Substitutions at an antibody interface with a Tat signal sequence protein

The target, a Tat (twin-arginine translocation) pathway signal sequence protein, is: MPSTRRRFLVQTSSLGGLALLAGCAGLNADTPTIATLEIALENATEDAHIFHIAVETADGLGQWDSREVPPETREVVEREPDAEYDSVVIHGVVDEQTTRGEILDMDGTDRTEICPRIIFQYNTGSDPTILQSSDIRC

The starting antibody Fv is: VH: QVQLQESGPGLVKPSETLSLTCAVSGHSISSLGLWGWIRQPPGRGLEWIGSIRYTGTTYTNPSLKSRATISVDTSKNQFSLKLNSVTAADTAVYYCARLGRLAWDEEYWGQGTLVTVSS VL: DIQLTQSPSFLSASVGDRVTIICRASQGISWFLAWYQQKPGKAPKLLIYADFILQSGVPSRFSGSGSGTEFTLTISSLQPEDFATYYCQQHYSFPFTFGQGTKVEIK

Predicted complex (target, then binder):
């Protein structure tokens, strides 16, 4: 059971300031879609743990997937949500602790599709985290 | 501060066993991590020999698996390499290291020790 | 086993140049590639882990990118202390393997 009362450790948009204009919301028709979402489940502890993940889109929360990950190893899971990136949330649970991550379009390019890469790590003495790689290229 | 130090004979005769020990200070070997051996022939590239976890679980390069044995002694905070039936092709600088596998794993290397295989 | 092939094997460059080194994997390794710098007589020094995670104390002129089978180390403005041999290494699966190295020399 996680004991922290801080907000979950999720990667937030580096554009959290007012740089995002209201007009950006009107660009949803041109918003890149996620072709492939790659999630690395990293168990940085001494014990095996079951990692649970689900991908939420505008259509709702997807099916949960559960993977037992041995100590000091990783397992990679792929999804093809075919959804606009800003409608996608990754939900994670490990050792009864929850985390979530939103998908970022890291540099606002003219891409029609992006292929985000996610690390969902559980480490001894820390809350679980979800982080996104800055490389979104397919 | 963490230090890894290789020790062992610098000269080994052909057909004999190369034996090296890595002493770890400033960090407990009885912890998560991969404790590894890497070698580099003079003027050549790097070759991973193998790694061991403090529990005794080993991973060995298939090219060396028949000849290489890696062991750990947690009471001495050390791990070791034995390489049997050496030839001149085994002449190299041998490094011990704590190798990373997962994101943000800490990595430490010894300074290396040259082992020459010669009559 | 996953083979890593670096290109070029050798390059000559001047201080201030942008340098790009490519590492190609024989099969997909996601983004689990590290970059090392090695100077003569010294142990390899880890620069970048998991494709883009810059190690503490490594200058920001070093960067990594790539995924799958092709990865790039970039030095945005080469400095005198950057003349060295660079190795990629995959940490996706055992056995861990290294590229053959790229020697960067002063022009």
């Amino acid at each position: 059971m996680p004991s922290t009362r801080r907000r979950f450790l999720v990667q937030t948009s580096s554009l959290g300031g007012l740089a995002l204009l209201a007009g950006c919301a009107g660009l949803n028709a041109d918003t890149p879609t996620i072709a492939t979402l790659e999630i690395a489940l990293e168990n940085a502890t001494e014990d095996a743990h079951i990692f649970h993940i689900a991908v939420e889109t505008a259509d709702g929360l997807g099916q949960w997937d559960s993977r037992e990950v041995p100590p000091e190893t990783r397992e990679v899971v792929e999804r093809e949500p075919d959804a606009e990136y800003d409608s996608v949330v990754i939900h994670g649970v490990v050792d009864e602790q929850t985390t979530r991550g939103e998908i970022l379009d890291m540099d606002g390019t003219d891409r029609t599709e992006i292929c985000p890469r996610i690390i969902f790590q559980y480490n001894t003495g820390s809350d679980p985290t979800i982080l996104q790689s800055s490389d979104i290229r397919c | 501060q963490v230090q890894l130090q290789e020790s062992g004979p610098g000269l080994v005769k052909p057909s004999e066993t190369l034996s090296l020990t890595c002493a770890v200070s400033g960090h407990s070997i009885s912890s998560l991590g991969l404790w590894g051996w890497i070698r580099q022939p003079p003027g050549r590239g790097l070759e991973w020999i193998g790694s061991i976890r403090y529990t005794g679980t080993t991973y060995t390069n298939p090219s060396l698996k028949s000849r290489a044995t890696i062991s750990v002694d947690t009471s001495k905070n050390q791990f070791s390499l034995k390489l049997n039936s050496v030839t001149a092709a085994d002449t190299a600088v041998y490094y011990c290291a704590r190798l990373g596998r997962l994101a943000w794993d800490e990595e430490y290397w010894g300074q290396g020790t040259l082992v020459t295989v010669s009559s | 086993d996953i083979q890593l092939t670096q290109s070029p094997s050798f390059l000559s460059a001047s201080v201030g140049d942008r340098v790009t080194i490519i590492c190609r994997a024989s099969q997909g390794i996601s983004w689990f590639l590290a970059w090392y710098q090695q100077k003569p007589g010294k142990a390899p020094k880890l620069l970048i882990y998991a494709d883009f995670i810059l190690q503490s104390g490594v200058p920001s002129r070093f960067s990594g990118s790539g995924s799958g089978t092709e990865f790039t180390l970039t030095i945005s403005s080469l400095q005198p202390e950057d003349f060295a041999t660079y190795y990629c290494q995959q940490h996706y699966s055992f056995p861990f393997t290294f590229g053959q190295g790229t020697k960067v020399e002063i022009k």

The site comprises target strands bearing E38, A40, E42, E72 to R74, V76, R117 to I119 and Q121, together with loops around E46 and S133. Numbering is sequential along each chain; antibody residues are marked heavy or light, and unmarked residues are the target's. All structures and binding outcomes are computed, not measured. Each step modifies the incumbent, the best design so far.

1. Heavy L32→G + light F32→Y is predicted to compromise affinity. Heavy L32 rests against T45, E46 and E72, and light F32 against R74. The variant has no reliable pose, so either the lost leucine or the added hydroxyl could be responsible.

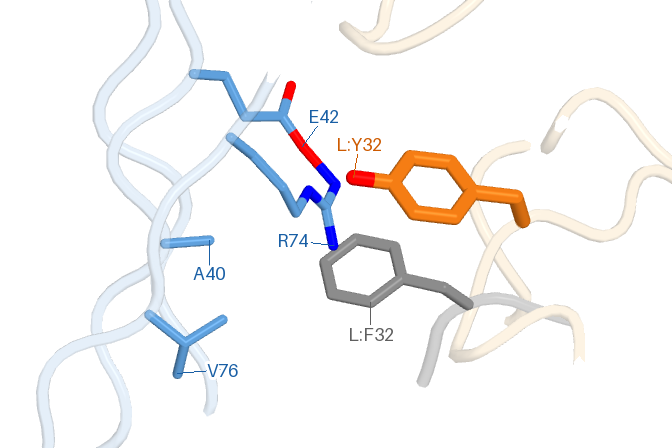
Light F32→Y near A40, E42, R74 and V76, with the old side chain gray, the new orange and target residues blue. These views use one predicted model apiece and draw its polar contacts as dashes; a bond that most other predictions lack is treated as absent in the text.

2. Heavy L102→Y + heavy A103→I, within CDR-H3, disfavors modelled binding. Heavy L102 nestles among E42, A44, E72, T73 and R74, while the heavy A103 backbone hydrogen-bonds to E42 and Q121. Bulkier side chains may crowd this patch, although their placement is uncertain.

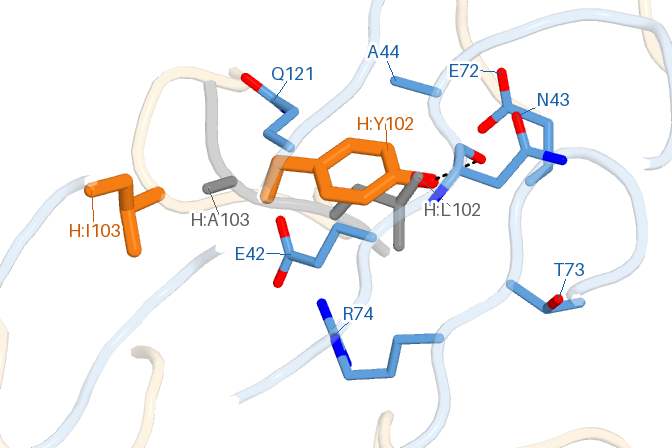
Heavy L102→Y + heavy A103→I near E42, A44, R74 and Q121.

3. Heavy G33→D + heavy Y54→I looks like a setback in the prediction. Isoleucine cannot reproduce the hydrogen bond from heavy Y54 to E46, and aspartate introduces negative charge where heavy G33 grazes E72. Both are plausible costs, but no dependable structure distinguishes them.

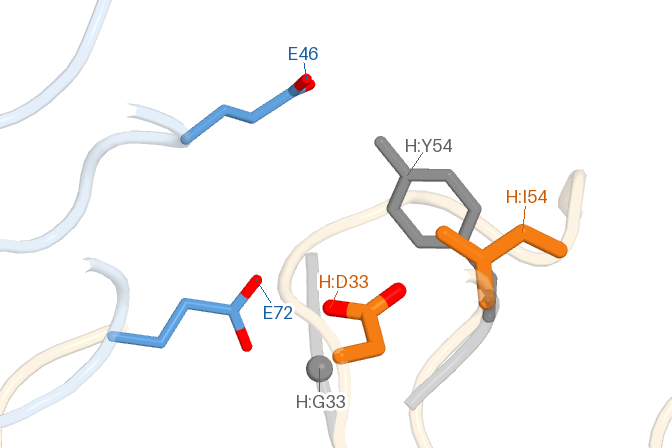
Heavy G33→D + heavy Y54→I, overlaid on the earlier pose, with E46 and E72.

4. Heavy L32→R likely makes a better binder than the incumbent and is carried forward. Leucine lies against T45, E46 and E72; arginine keeps the E72 contact, meets A44 and hydrogen-bonds to its backbone, while its own backbone bonds to E46. A long hydrogen-bond donor in CDR-H1 appears to suit this acidic region.

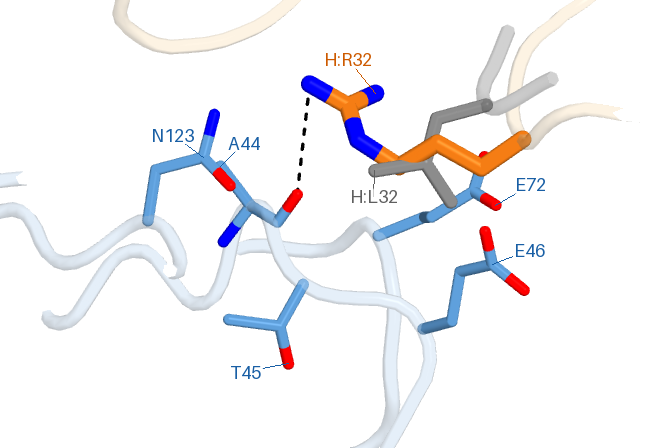
Heavy L32→R beside A44, T45, E46 and E72.

5. Compared with the incumbent, heavy W104→N shows a gain in predicted affinity and is retained. Tryptophan packing against Q121 gives way to a main-chain hydrogen bond with R6, near the target's N-terminus. As the pose shifts, heavy R32 meets T45, light F52 meets D135 and light W31 leaves I119. The smaller residue may help by letting the Fv settle differently.

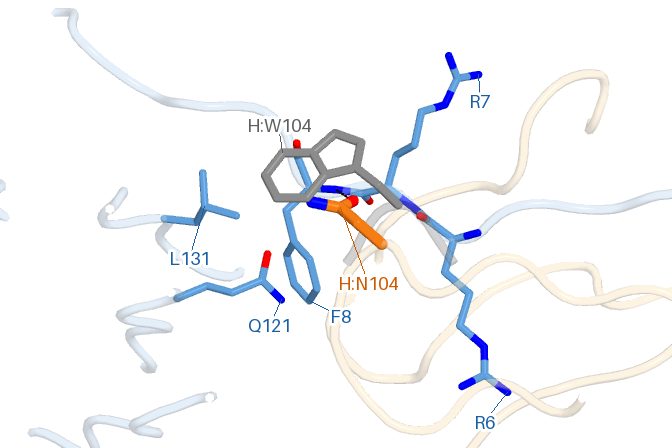
Heavy W104→N near R6, Q121 and L131, with the old binder overlaid on the new pose.

6. The heavy R32→G variant shows much poorer computed binding and cannot be placed with confidence. Glycine removes a side chain that bonds to the A44 backbone and lies along T45, E46 and E72. Those losses, perhaps with added loop flexibility, probably account for the result.

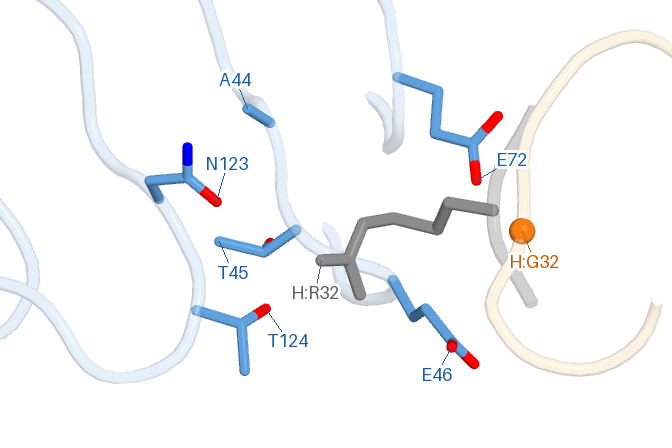
Heavy R32→G, overlaid on the earlier pose, with A44, T45, E46 and E72.

7. Heavy L102→K + heavy N104→E is expected to compromise affinity severely. Lysine puts a charge into the leucine's close-fitting position between E42 and R74, and glutamate replaces the residue bonded to R6. Burying charge may be costly even near acidic partners, but no reliable pose confirms this.

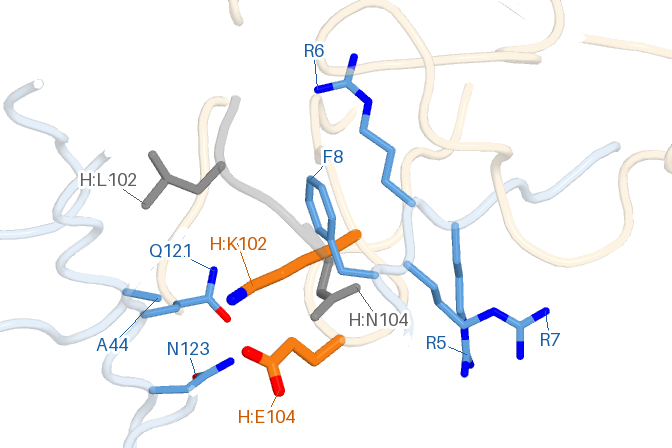
Heavy L102→K + heavy N104→E, overlaid on the earlier pose, with R5 to F8, A44 and Q121.

8. Light F52→S + light I53→F, within CDR-L2, favors predicted binding, and both substitutions are kept. Light position 52 exchanges packing against D135 for a hydrogen bond to S133. Light position 53 leaves R7 and F8 to lay its new ring against I119, Q132 and S133. Light W31 regains I119 and trades packing for a hydrogen bond at E38, while light H91 gains a bond to R74. Moving the aromatic ring along the loop seems to match it to a more hydrophobic surface, though the credit belongs to the pair.

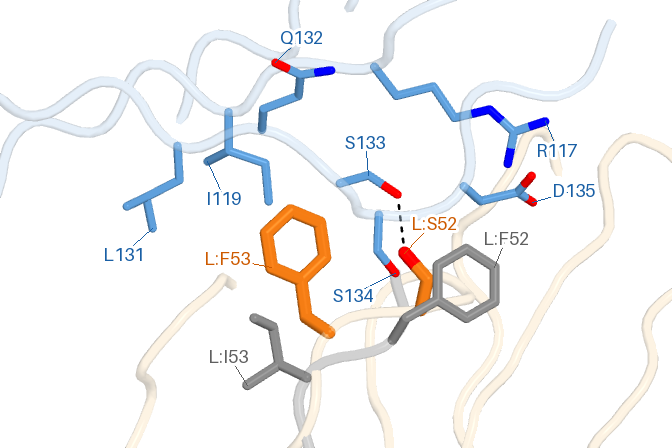
Light F52→S + light I53→F near I119, Q132, S133 and D135.

9. Heavy T55→S + heavy L102→M looks like a large loss in the model. Heavy position 55 makes no lasting contact in either form. Methionine preserves most of the leucine's packing but misses R74. Heavy R101 gains a bond to the E72 backbone, yet heavy R32 leaves E46, and the bonds from light W31 to E38 and light G66 to D135 disappear. Branched leucine may fit better than flexible methionine.

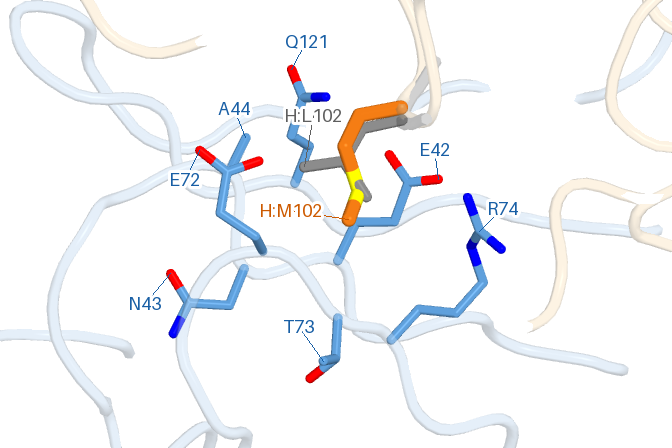
Heavy L102→M near E42, E72 and R74, with the old binder overlaid on the new pose.

10. Heavy S31→G + light A50→R is predicted to make a far poorer binder than the incumbent. The original residues only brush E46 and I119, respectively, and the variant has no trustworthy pose, so contacts explain little. Arginine may be too large and polar beside I119.

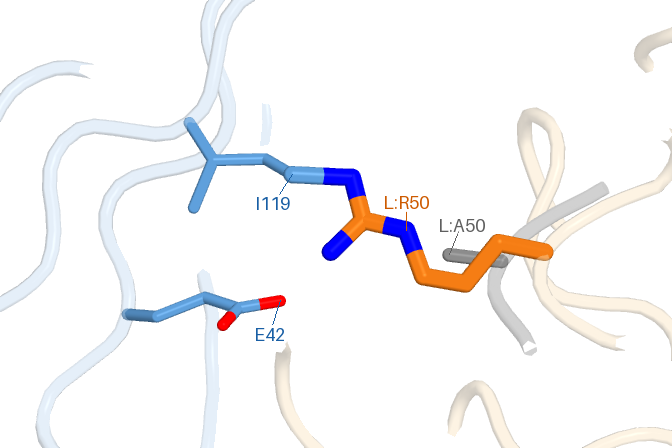
Light A50→R beside E42 and I119.

11. Relative to the incumbent, light F32→K + light D51→E shows a steep loss of computed affinity. Light F32 covers A40, R74 and V76, while light D51 forms a salt bridge with R117 close to the like-charged D135. Lysine might repel R74, and the longer glutamate might strain the bridge; the variant's geometry remains uncertain.

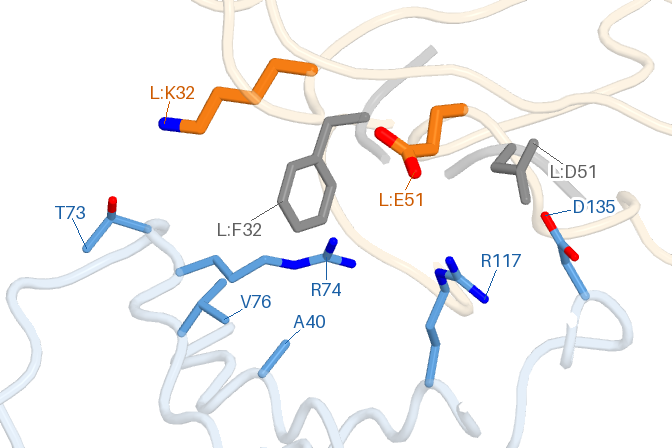
Light F32→K + light D51→E near A40, R74, V76, R117 and D135.

12. The heavy R53→F variant shows essentially unchanged predicted binding and is not adopted. Phenylalanine still touches E72 but gives up the salt bridge. Heavy R32 takes over that bridge, leaving T45 and E46, and heavy Y54 redirects its hydrogen bond from E46 to E72. The neighbors thus appear to compensate.

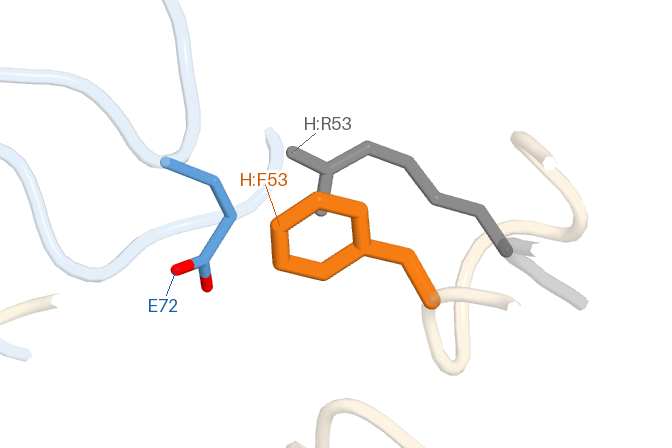
Heavy R53→F beside E72.

13. Light S52→L compromises modelled affinity. Leucine touches S133 but lacks the serine's hydrogen bond, and in the shifted pose light F53 loses Q132 and S133. A small polar residue may both engage the target loop and leave room for the adjacent ring.

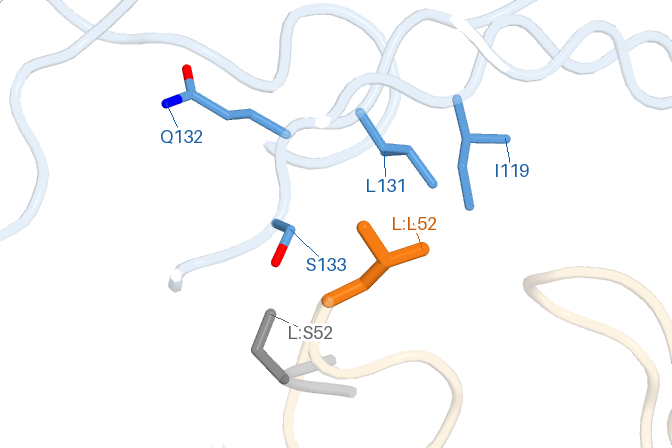
Light S52→L near I119, Q132 and S133, with the old binder overlaid on the new pose.

14. Light W31→S + light S52→F, within CDR-L1 and CDR-L2, strongly disfavors predicted binding. Serine cannot cover A40, R117 and I119 as the tryptophan does while bonding to E38, and phenylalanine lacks a hydroxyl for S133. No dependable pose emerges, and either substitution could contribute.

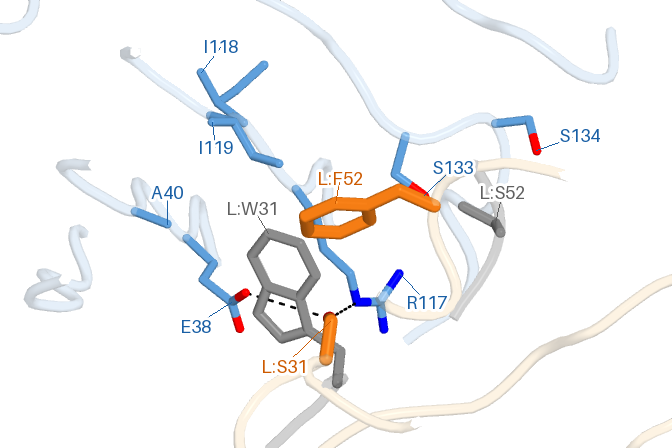
Light W31→S + light S52→F near E38, A40, R117, I119 and S133.

15. Heavy T55→S + heavy E107→D looks like an improvement in the prediction and becomes the incumbent. Heavy S55 hydrogen-bonds to E46, whereas the threonine has no stable contact; neither acid at heavy position 107 engages the target. The pose shifts: heavy R32 leaves A44 and T45 for N123, heavy L34 meets E72, and heavy R53 meets E46. The same serine makes no such bond in step 9, so its contribution probably depends on context.

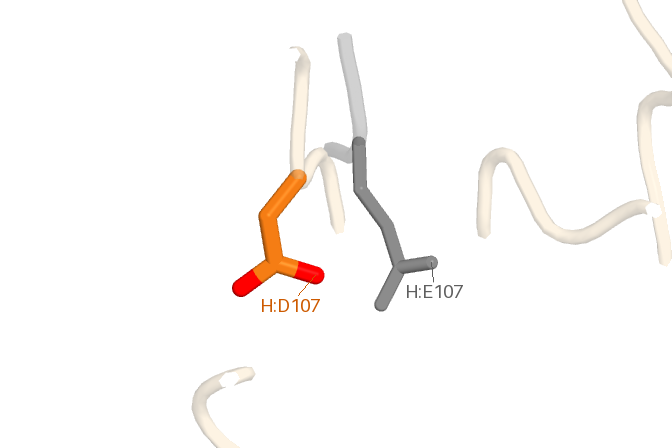
Heavy E107→D, with the old binder overlaid on the new pose and no target residue near enough to draw.

16. Light W31→E is expected to give a far poorer binder than the incumbent, with no reliable placement. The indole hydrogen-bonds to E38 and spreads across E38, A40, R117 and I119. Glutamate forfeits that surface and may repel E38, apparently outweighing any attraction to R117.

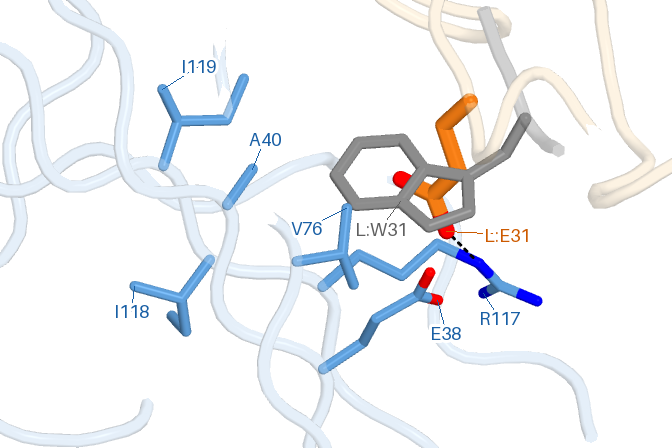
Light W31→E near E38, A40, R117 and I119.

17. Against the incumbent, heavy Y54→H + heavy L102→M shows a loss of predicted affinity. Histidine does not sustain the tyrosine's contact with E46, and heavy R53 loses its salt bridge there. Methionine gains a backbone bond to Q121 but relinquishes N43 and R74. The loss of R74 echoes step 9, although neither step isolates methionine.

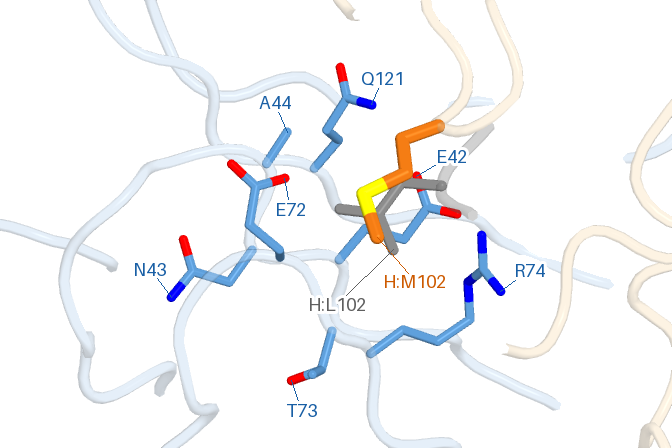
Heavy L102→M among E42, N43, A44, R74 and Q121.

The best design is that of step 15, predicted to bind far better than the start. It carries heavy L32→R + T55→S + W104→N + E107→D and light F52→S + I53→F, and its interface is modelled with confidence.

Its sequence is: VH: QVQLQESGPGLVKPSETLSLTCAVSGHSISSRGLWGWIRQPPGRGLEWIGSIRYSGTTYTNPSLKSRATISVDTSKNQFSLKLNSVTAADTAVYYCARLGRLANDEDYWGQGTLVTVSS VL: DIQLTQSPSFLSASVGDRVTIICRASQGISWFLAWYQQKPGKAPKLLIYADSFLQSGVPSRFSGSGSGTEFTLTISSLQPEDFATYYCQQHYSFPFTFGQGTKVEIK

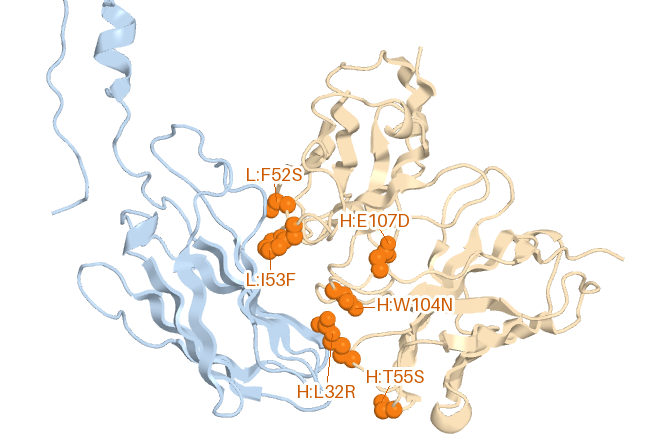
The final complex, with the target pale blue, the binder pale orange and side chains that differ from the start as orange spheres.

The predictions favor a packed core bordered by polar contacts. On the target strands, they favor leucine at heavy 102 between E42 and R74, with a small neighbor at heavy 103, and aromatic rings from the light chain: light W31 across E38, A40, R117 and I119, light F32 over R74 and V76, and light F53 between I119 and S133. Of these, only the tryptophan is tested alone.

Around acidic E46 and E72, the favored design offers arginine at heavy 32 and the polar heavy R53, Y54 and S55, although phenylalanine is tolerated at heavy 53. Asparagine is preferred to tryptophan at heavy 104. Light D51 pairs with R117, and light position 52 is best small and polar, its backbone finally bonding to S134 and D135. The predictions argue against glycine at heavy 32, glutamate at light 31 and leucine at light 52. Paired substitutions suggest, less firmly, avoiding replacement of heavy L102 and positive charge at light 32 or 50.